Client: The target is the HicB-like antitoxin of toxin-antitoxin system domain-containing protein from Coprobacillaceae.

Target sequence: MALPRKLIYPAVFSYDDGICVYFPDVDGCYSQADSTEEAFYMAKDALELVLEDYIFNMFEDAPKPSQIKDIKVESNQCVALIEVDVDKLIKRNSSKTINKTLTLPSWLNELGIKNKLNFSKILQDGIKKELGI

Starting antibody Fv, numbered sequentially along each chain: VH: EVQLLESGPELVRLGASVKVSCKASGYSLTDGRQYWVKQSHGKSLEWIGYINSLIDLVSYNQKFKGKATLTVDKSSSTAFMHLNSLTSEDSAVYYCARLINGGITGGGQMYWGQGTSVTVSS VL: DIVMTQAAPSVPVTPGESVSISCRSSKSVVDSRGRTYLYWFLQRPGQSPQLLIYRASNRASGVPDRFSGSGSGTAFTLRISKVEAEDVGVYYCMQGLQSPMTFGGGTKLDVK

Predicted structure:
């Protein structure tokens, strides 16, 4: 069994009137929170979004992470490692909803609207039924 | 030290297939993207596609869908490009390449194979 | 596809002089975070391409200071100051924002 693929980046937590988190290695990756627990999860979510963009959408690979020992902090700051599970990002990306433009006879469309049908769910169920899944 | 070593020149017949290899050393193929580029004689470079072994994704330039197939053998650290149904328009030099992002402090670095000449004859 | 245009197919230059090579894209090559995915390559005769400039203005590792890139949006320039005889070759711009990645047609630097 292959080991789970993990990406690990150092984050700087700044304690002031609240908690600001940034990633020295990942440009534009910031979060803010009112407690350490919230700051940790907000930082993880922010990192996941930026890494997802690098992994799926960008020409360049994700930046190489720094080592904790090389990161300078002020007295109101500390460093923590934030881990991102690549397999989670792959599953999330493959499950993204897309828009599909379709046509219906007007009488069916009007009936669907009148009865408040969820067209997206009906389409998904129909596709699954046709494929036996 | 990072190196990409491609297989040697190929002389092949119309309608045949060819498989070009690109052996990587000094880095892991599983950490990112391996690119392939075509250069016809006296012409510009054309992107063929890439394979991203981190997520097992292959992306092709639409021009090369059906023509090229990109694979990786992780155990031998070798990337492969298979070209089928060869025509004279497939005669070119083929490069493999990798762009490594060193982050804000490390800068960008790109490594190229030496190129593989493919000549399609009748 | 984003079309990359290098209007000059060749530029003659005398060693010691400076030269600029232009590149235009048919669409912006800037991403939503403001990063510009414009790259410059040199292909010396008989050699593989070599990255010179990444993200419009950053020199790749080992590239001399006489090479510099500038521009934004859709218009870009590679400047070579104090050209040396070994700078002979074909210079390509490339966009890396949108698949498929695309190269310009190249500009040959003809060093006397």
């Amino acid at each position: 069994m292959a080991l789970p693929r993990k990406l690990i980046y150092p984050a700087v937590f700044s304690y002031d009137d609240g908690i600001c988190v940034y990633f020295p290695d990942v440009d534009g990756c910031y979060s803010q929170a009112d407690s350490t627990e919230e700051a940790f999860y907000m930082a993880k979510d922010a990192l996941e979004l930026v890494l997802e963009d690098y992994i799926f959408n960008m020409f360049e690979d994700a930046p190489k992470p720094s080592q904790i020992k090389d990161i300078k902090v002020e007295s109101n700051q500390c460093v923590a490692l934030i881990e991102v599970d690549v397999d989670k990002l792959i599953k999330r990306n493959s499950s993204k909803t897309i828009n599909k433009t379709l046509t219906l006879p007007s009488w069916l469309n009007e009936l669907g609207i009148k009865n408040k049908l969820n067209f997206s769910k009906i389409l998904q169920d129909g596709i699954k039924k046709e494929l036996g899944i | 030290e990072v190196q990409l070593l491609e297989s040697g020149p190929e002389l092949v017949r119309l309608g045949a297939s060819v498989k070009v290899s690109c052996k990587a050393s000094g880095y892991s193929l599983t950490d990112g993207r391996q690119y392939w580029v075509k250069q016809s004689h006296g012409k510009s470079l054309e992107w063929i596609g890439y394979i991203n072994s981190l997520i097992d994704l292959v992306s092709y330039n639409q021009k090369f869908k059906g023509k090229a197939t990109l694979t990786v053998d992780k155990s031998s650290s070798t990337a492969f490009m298979h070209l089928n149904s060869l025509t004279s328009e497939d005669s070119a030099v083929y490069y493999c390449a990798r762009l490594i992002n060193g982050g804000i402090t490390g800068g960008g670095q790109m490594y190229w194979g030496q190129g593989t000449s493919v000549t399609v004859s009748s | 596809d984003i079309v990359m245009t290098q209007a000059a197919p060749s530029v003659p230059v005398t060693p010691g002089e400076s030269v600029s090579i232009s590149c235009r894209s048919s669409k912006s090559v800037v991403d939503s975070r403001g990063r510009t995915y414009l790259y410059w390559f040199l292909q010396r005769p008989g050699q593989s391409p070599q990255l010179l400039i990444y993200r419009a203005s950053n020199r790749a590792s080992g590239v001399p200071d006489r090479f510099s890139g500038s521009g934004s949006g859709t218009a870009f320039t590679l400047r070579i100051s104090k050209v040396e005889a070994e700078d002979v070759g074909v210079y390509y711009c490339m966009q890396g924002l949108q698949s498929p990645m695309t190269f310009g047609g190249g500009t040959k630097l003809d060093v006397k």

Consultant: Every structure and outcome here is a model prediction, not an experimental result.

Client: How does the first candidate, VL R33→L/Y37→I, fare?

Consultant: It is predicted to be neutral. In CDR-L1, leucine rests against target V50, which arginine only brushes, while isoleucine gives up most of tyrosine's contact with target M58. Gain and loss may cancel. The start remains the running best.

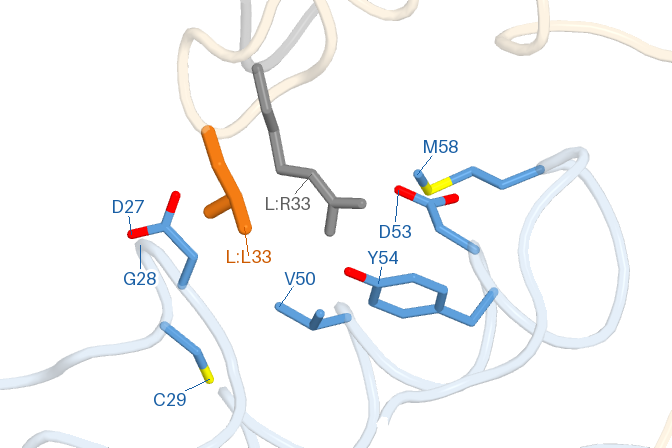
VL R33→L near target V50, D53 and Y54, with the old side chain gray, the new one orange and target residues blue. Here and below, any dashes link polar atoms that lie close in one sampled model; the text counts only contacts that most of the models share.

Client: What about VH D31→S?

Consultant: It is expected to make little difference and is not kept. Neither side chain at this CDR-H1 position touches the target consistently.

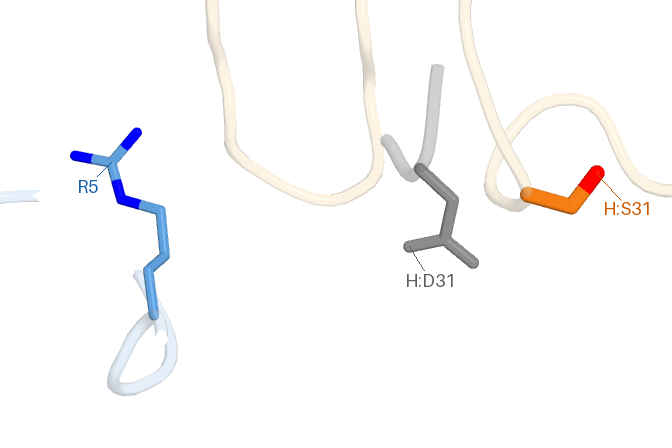
VH D31→S, shown with target R5.

Client: And VH R33→W/VL R35→L?

Consultant: This candidate underperforms in silico and is dropped. VH R33 in CDR-H1 hydrogen-bonds to the backbone of target Y54, I55, M58 and F59, while VL R35 in CDR-L1 bonds to target Y54. The variant cannot be placed reliably, perhaps because the replacements cannot reproduce that network.

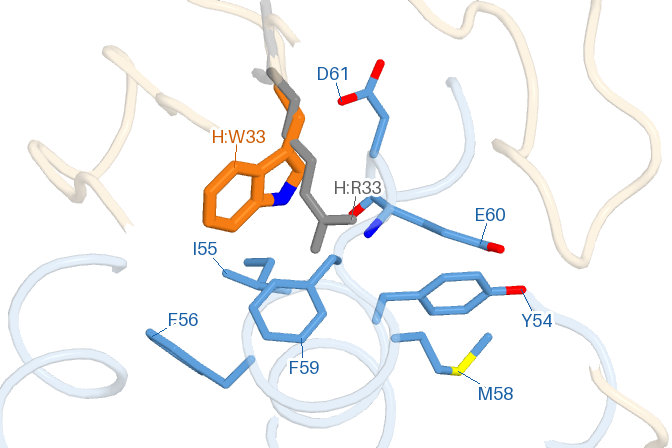
VH R33→W beside target Y54, I55, M58 and F59.

Client: What happens with VH Y35→M/I55→V?

Consultant: The pair is predicted to be harmless, without displacing the start. Methionine in CDR-H1 still touches target F59 but lacks tyrosine's hydrogen bond to its backbone. Valine in CDR-H2 keeps target I55 and I90 while losing F56. Packing alone seems sufficient at both positions.

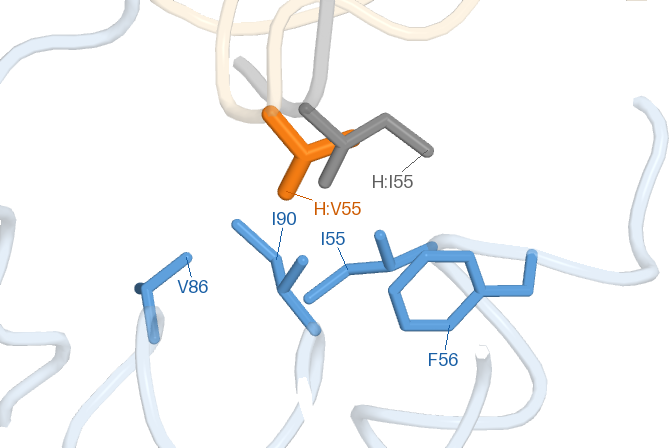
VH I55→V among target I55, F56, V86 and I90.

Client: How does VH I104→V/VL Y39→F do?

Consultant: It is expected to hurt, so the start stays. VH I104 in CDR-H3 touches target D25, and VL Y39 in CDR-L1 lies against target F59 and E60, hydrogen-bonding to the latter. Phenylalanine lacks the hydroxyl for that bond, but the new placement is uncertain and neither mutation can be blamed alone.

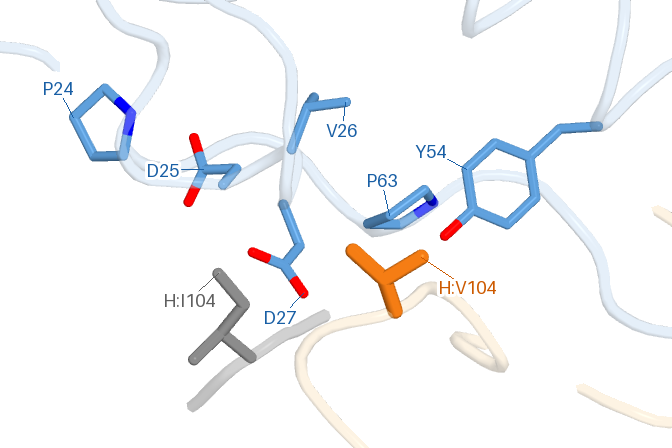
VH I104→V laid onto the earlier pose, near target D25 and D27.

Client: How about VL M101→Y?

Consultant: That is predicted to be beneficial and becomes the running best. Methionine in CDR-L3 touches only target F59. Tyrosine also lies against target N57 and M58 and hydrogen-bonds to their backbone. Those extra contacts fade in later designs, so the ring against F59 may be the lasting advantage.

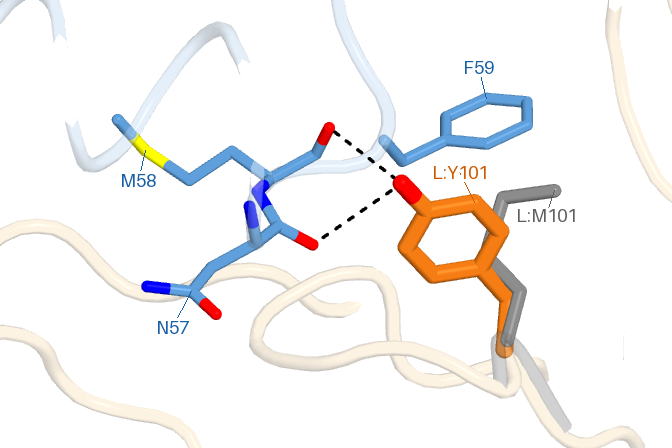
VL M101→Y by target N57, M58 and F59, with the old binder laid onto the new pose.

Client: What of VH L57→F/VL R55→L/VL G96→F?

Consultant: The set is predicted to be strongly deleterious and is discarded. VH L57 in CDR-H2 only grazes the target, but VL R55 in CDR-L2 forms a salt bridge with target E60, and VL G96 in CDR-L3 bonds backbone to backbone with target F59. No dependable arrangement emerges. Leucine removes the charge, and phenylalanine at VL 96 may crowd F59.

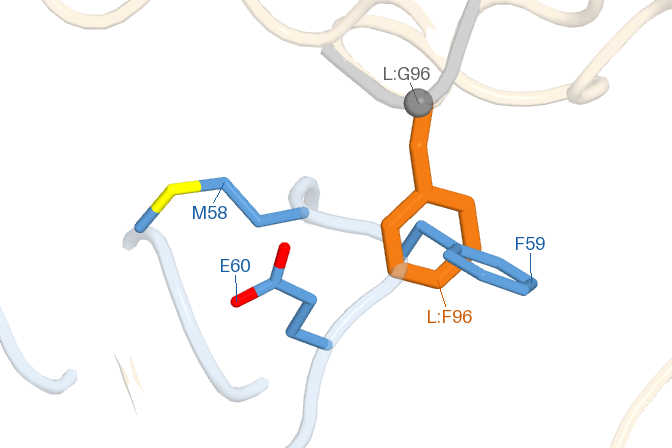
VL G96→F laid onto the earlier pose, with target M58, F59 and E60.

Client: And VH I104→P/VL Y39→W/VL G96→A?

Consultant: This outperforms the running best in silico, and all three carry forward. Proline meets target D25 and D27, where isoleucine by now has no steady contact. Tryptophan keeps target F59 and E60 but loses the hydrogen bond, and alanine trades glycine's backbone bond for packing against F59. A closer fit may outweigh the lost bonds, though the whole binder shifts and credit cannot be divided.

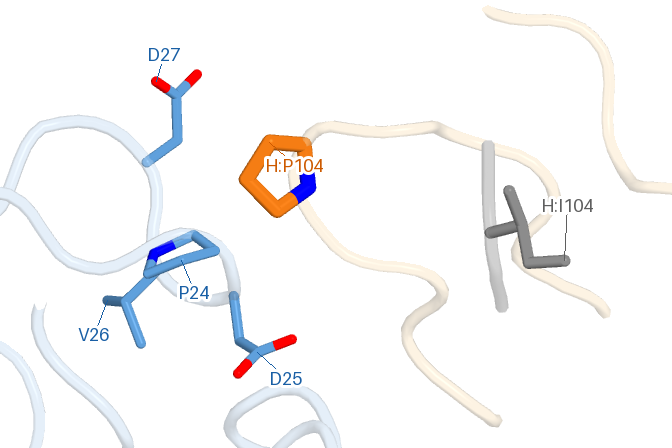
VH I104→P near target D25 and D27, with the old binder laid onto the new pose.

Client: What does VH L99→W/VL Y101→R do?

Consultant: It is expected to hurt badly and is not kept. VH L99 in CDR-H3 sits against target F59 and E60, and VL Y101 against F59. The variant's contacts cannot be read with confidence, but extra bulk and a charge beside that nonpolar ring are both plausible problems.

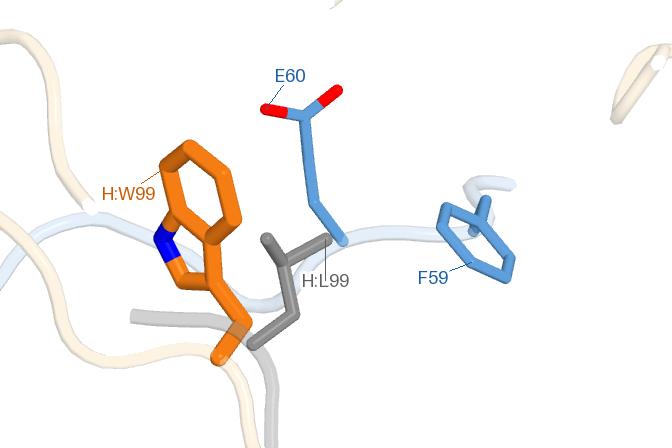
VH L99→W laid onto the earlier pose, beside target F59 and E60.

Client: And VL R55→S by itself?

Consultant: It is predicted to be very harmful, so arginine stays. Serine is too short and uncharged to replace the salt bridge with target E60, and the binder no longer settles convincingly. This single mutation suggests that the charge pair is an anchor.

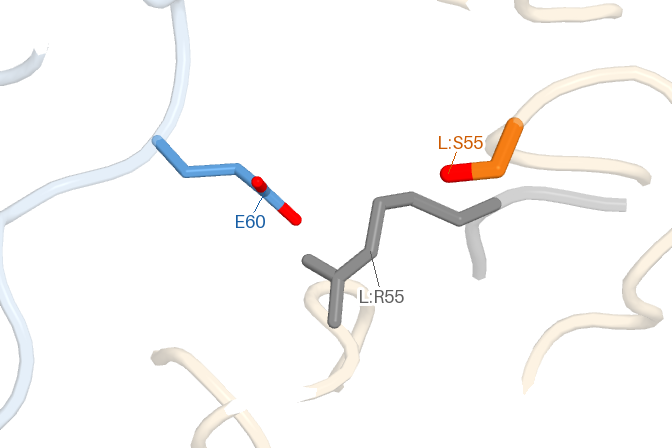
VL R55→S, shown with target E60.

Client: How does VH Y35→H/G108→I compare?

Consultant: The pair is predicted to be helpful and joins the running best. Histidine keeps contact with target F59 without tyrosine's bond to its backbone. Isoleucine in CDR-H3 just reaches target E60, where glycine has no steady contact. Elsewhere, VH N101 gains a backbone bond with target K64, so the benefit may be partly indirect.

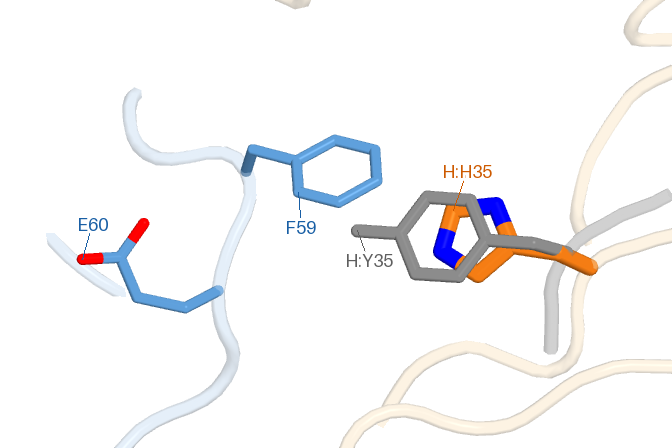
VH Y35→H next to target F59 and E60.

Client: What about VH T30→S/VL W39→Y?

Consultant: It is expected to help, and both are kept. Neither residue at VH 30 in CDR-H1 holds the target. Tryptophan by now touches only target F59, whereas tyrosine also restores packing and a hydrogen bond with E60. A hydroxyl suits that carboxylate, though this candidate does not isolate its effect.

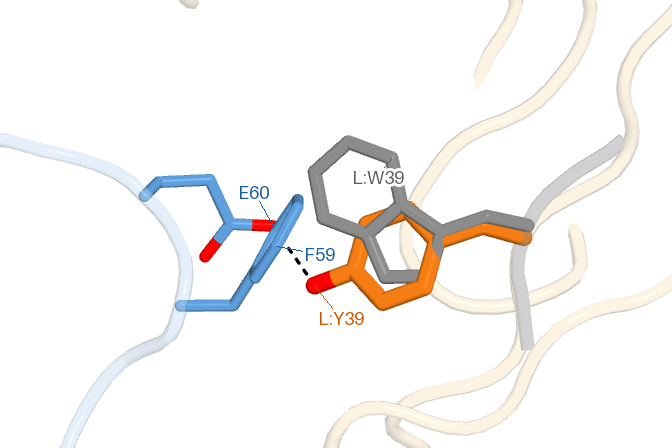
VL W39→Y beside target F59 and E60.

Client: And VH N101→F/VL Y39→I?

Consultant: It underperforms severely in silico and is dropped. VH N101 in CDR-H3 bonds to the backbone of target D61 and K64 and rests on A62 and P63. Phenylalanine lacks its polar side chain, while isoleucine lacks the ring and hydroxyl that serve target F59 and E60. Either loss could matter, and the variant's position is unresolved.

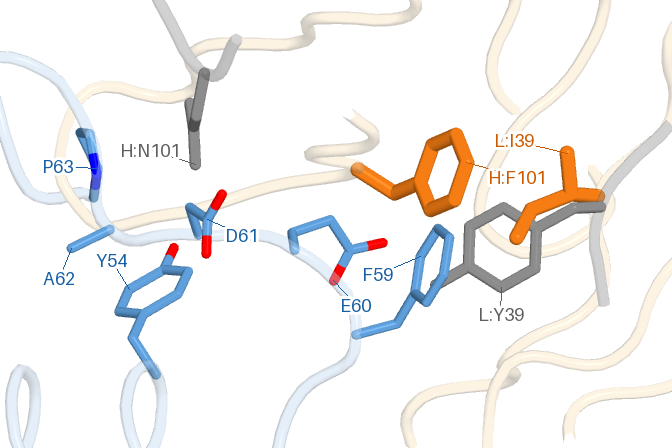
VH N101→F/VL Y39→I laid onto the earlier pose, with target F59 through P63.

Client: What comes of VH L57→E/VL Y37→V?

Consultant: This candidate is predicted to be beneficial and takes over as the running best. Neither residue at VH 57 makes a lasting contact, and valine loses tyrosine's contact with target M58. The contacts do not explain the gain.

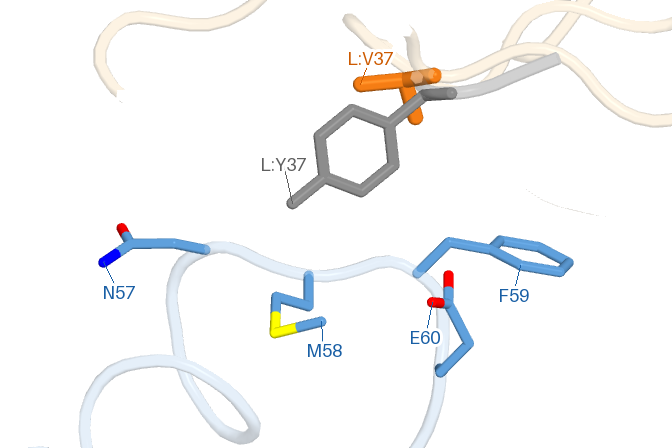
VL Y37→V near target N57, M58 and F59.

Client: How about VH L99→R/I108→L?

Consultant: It is predicted to be highly deleterious and is set aside. Arginine keeps leucine's contacts with target F59 and E60, adding a bond to the F59 backbone and a salt bridge with D61. However, VH 108 and VL Y39 stop packing against target E60, and VH R33 loses its bond to F59. New polar contacts may not repay disturbing their neighbors.

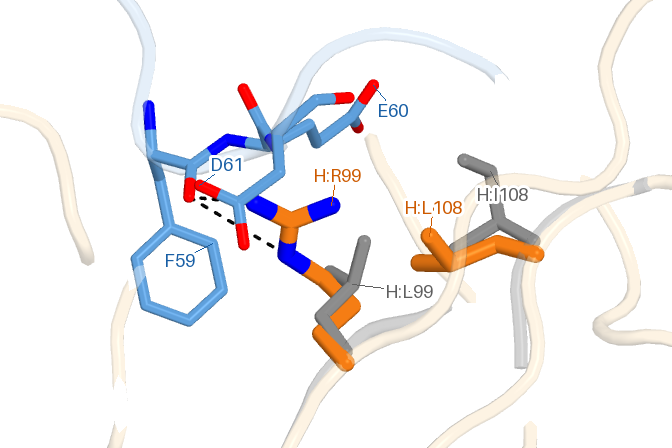
VH L99→R/I108→L with target F59, E60 and D61.

Client: And VL Y54→D/Y101→L?

Consultant: That is expected to hurt, leaving the running best unchanged. Aspartate loses the framework tyrosine's light touch on target E60 and may bring an unwelcome negative charge near it. Leucine still meets target F59, but without a ring. Contacts also rearrange: VH R33 loses its F59 bond and D61 salt bridge, despite gains elsewhere.

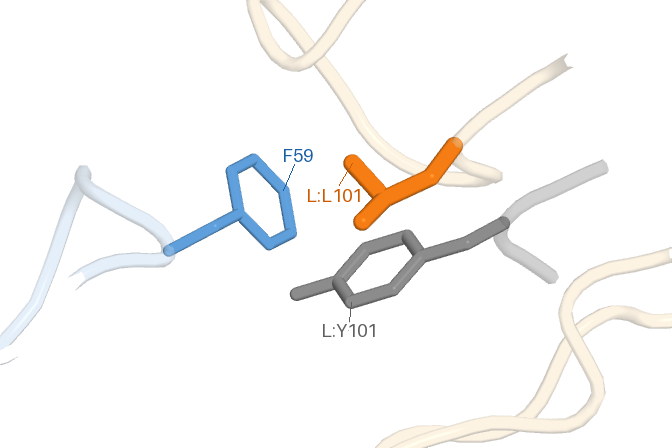
VL Y101→L beside target F59.

Client: Which design is best overall?

Consultant: The one carrying VH T30→S/Y35→H/L57→E/I104→P/G108→I and VL Y37→V/G96→A/M101→Y. It far outperforms the start in silico, with a confidently predicted interface.

Its sequence: VH: EVQLLESGPELVRLGASVKVSCKASGYSLSDGRQHWVKQSHGKSLEWIGYINSLIDEVSYNQKFKGKATLTVDKSSSTAFMHLNSLTSEDSAVYYCARLINGGPTGGIQMYWGQGTSVTVSS VL: DIVMTQAAPSVPVTPGESVSISCRSSKSVVDSRGRTVLYWFLQRPGQSPQLLIYRASNRASGVPDRFSGSGSGTAFTLRISKVEAEDVGVYYCMQALQSPYTFGGGTKLDVK

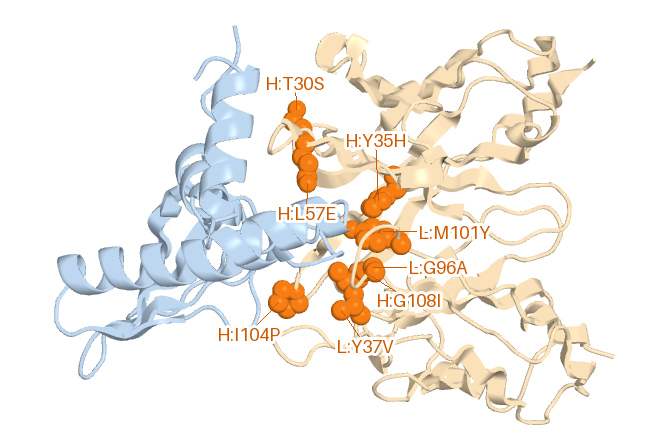
The final complex, with the target pale blue, the binder pale orange and side chains that differ from the start as orange spheres.

Client: What does this target want from a binder?

Consultant: The predictions favor enclosing target F59 with uncharged side chains: tyrosine at VL 101, leucine at VH 99, methionine at VL 94, a small residue at VL 96, and histidine at the more tolerant VH 35. They favor arginines facing the acids, with VL R55 at target E60, VH R33 and R98 at D61, and VL R33 and R35 at D53. Hydrogen bonds come from VL Y39 to target E60, and from VH R33 and N101 to the target's backbone. Aliphatic residues at VH 54 and 55 cover target I55, V86 and I90, while VH P104 meets D25 and D27.

The clearest thing to avoid is losing VL R55. Judging from combined mutations, the predictions also disfavor bulk or charge crowded around target F59, and nonpolar replacements for VH R33 or N101.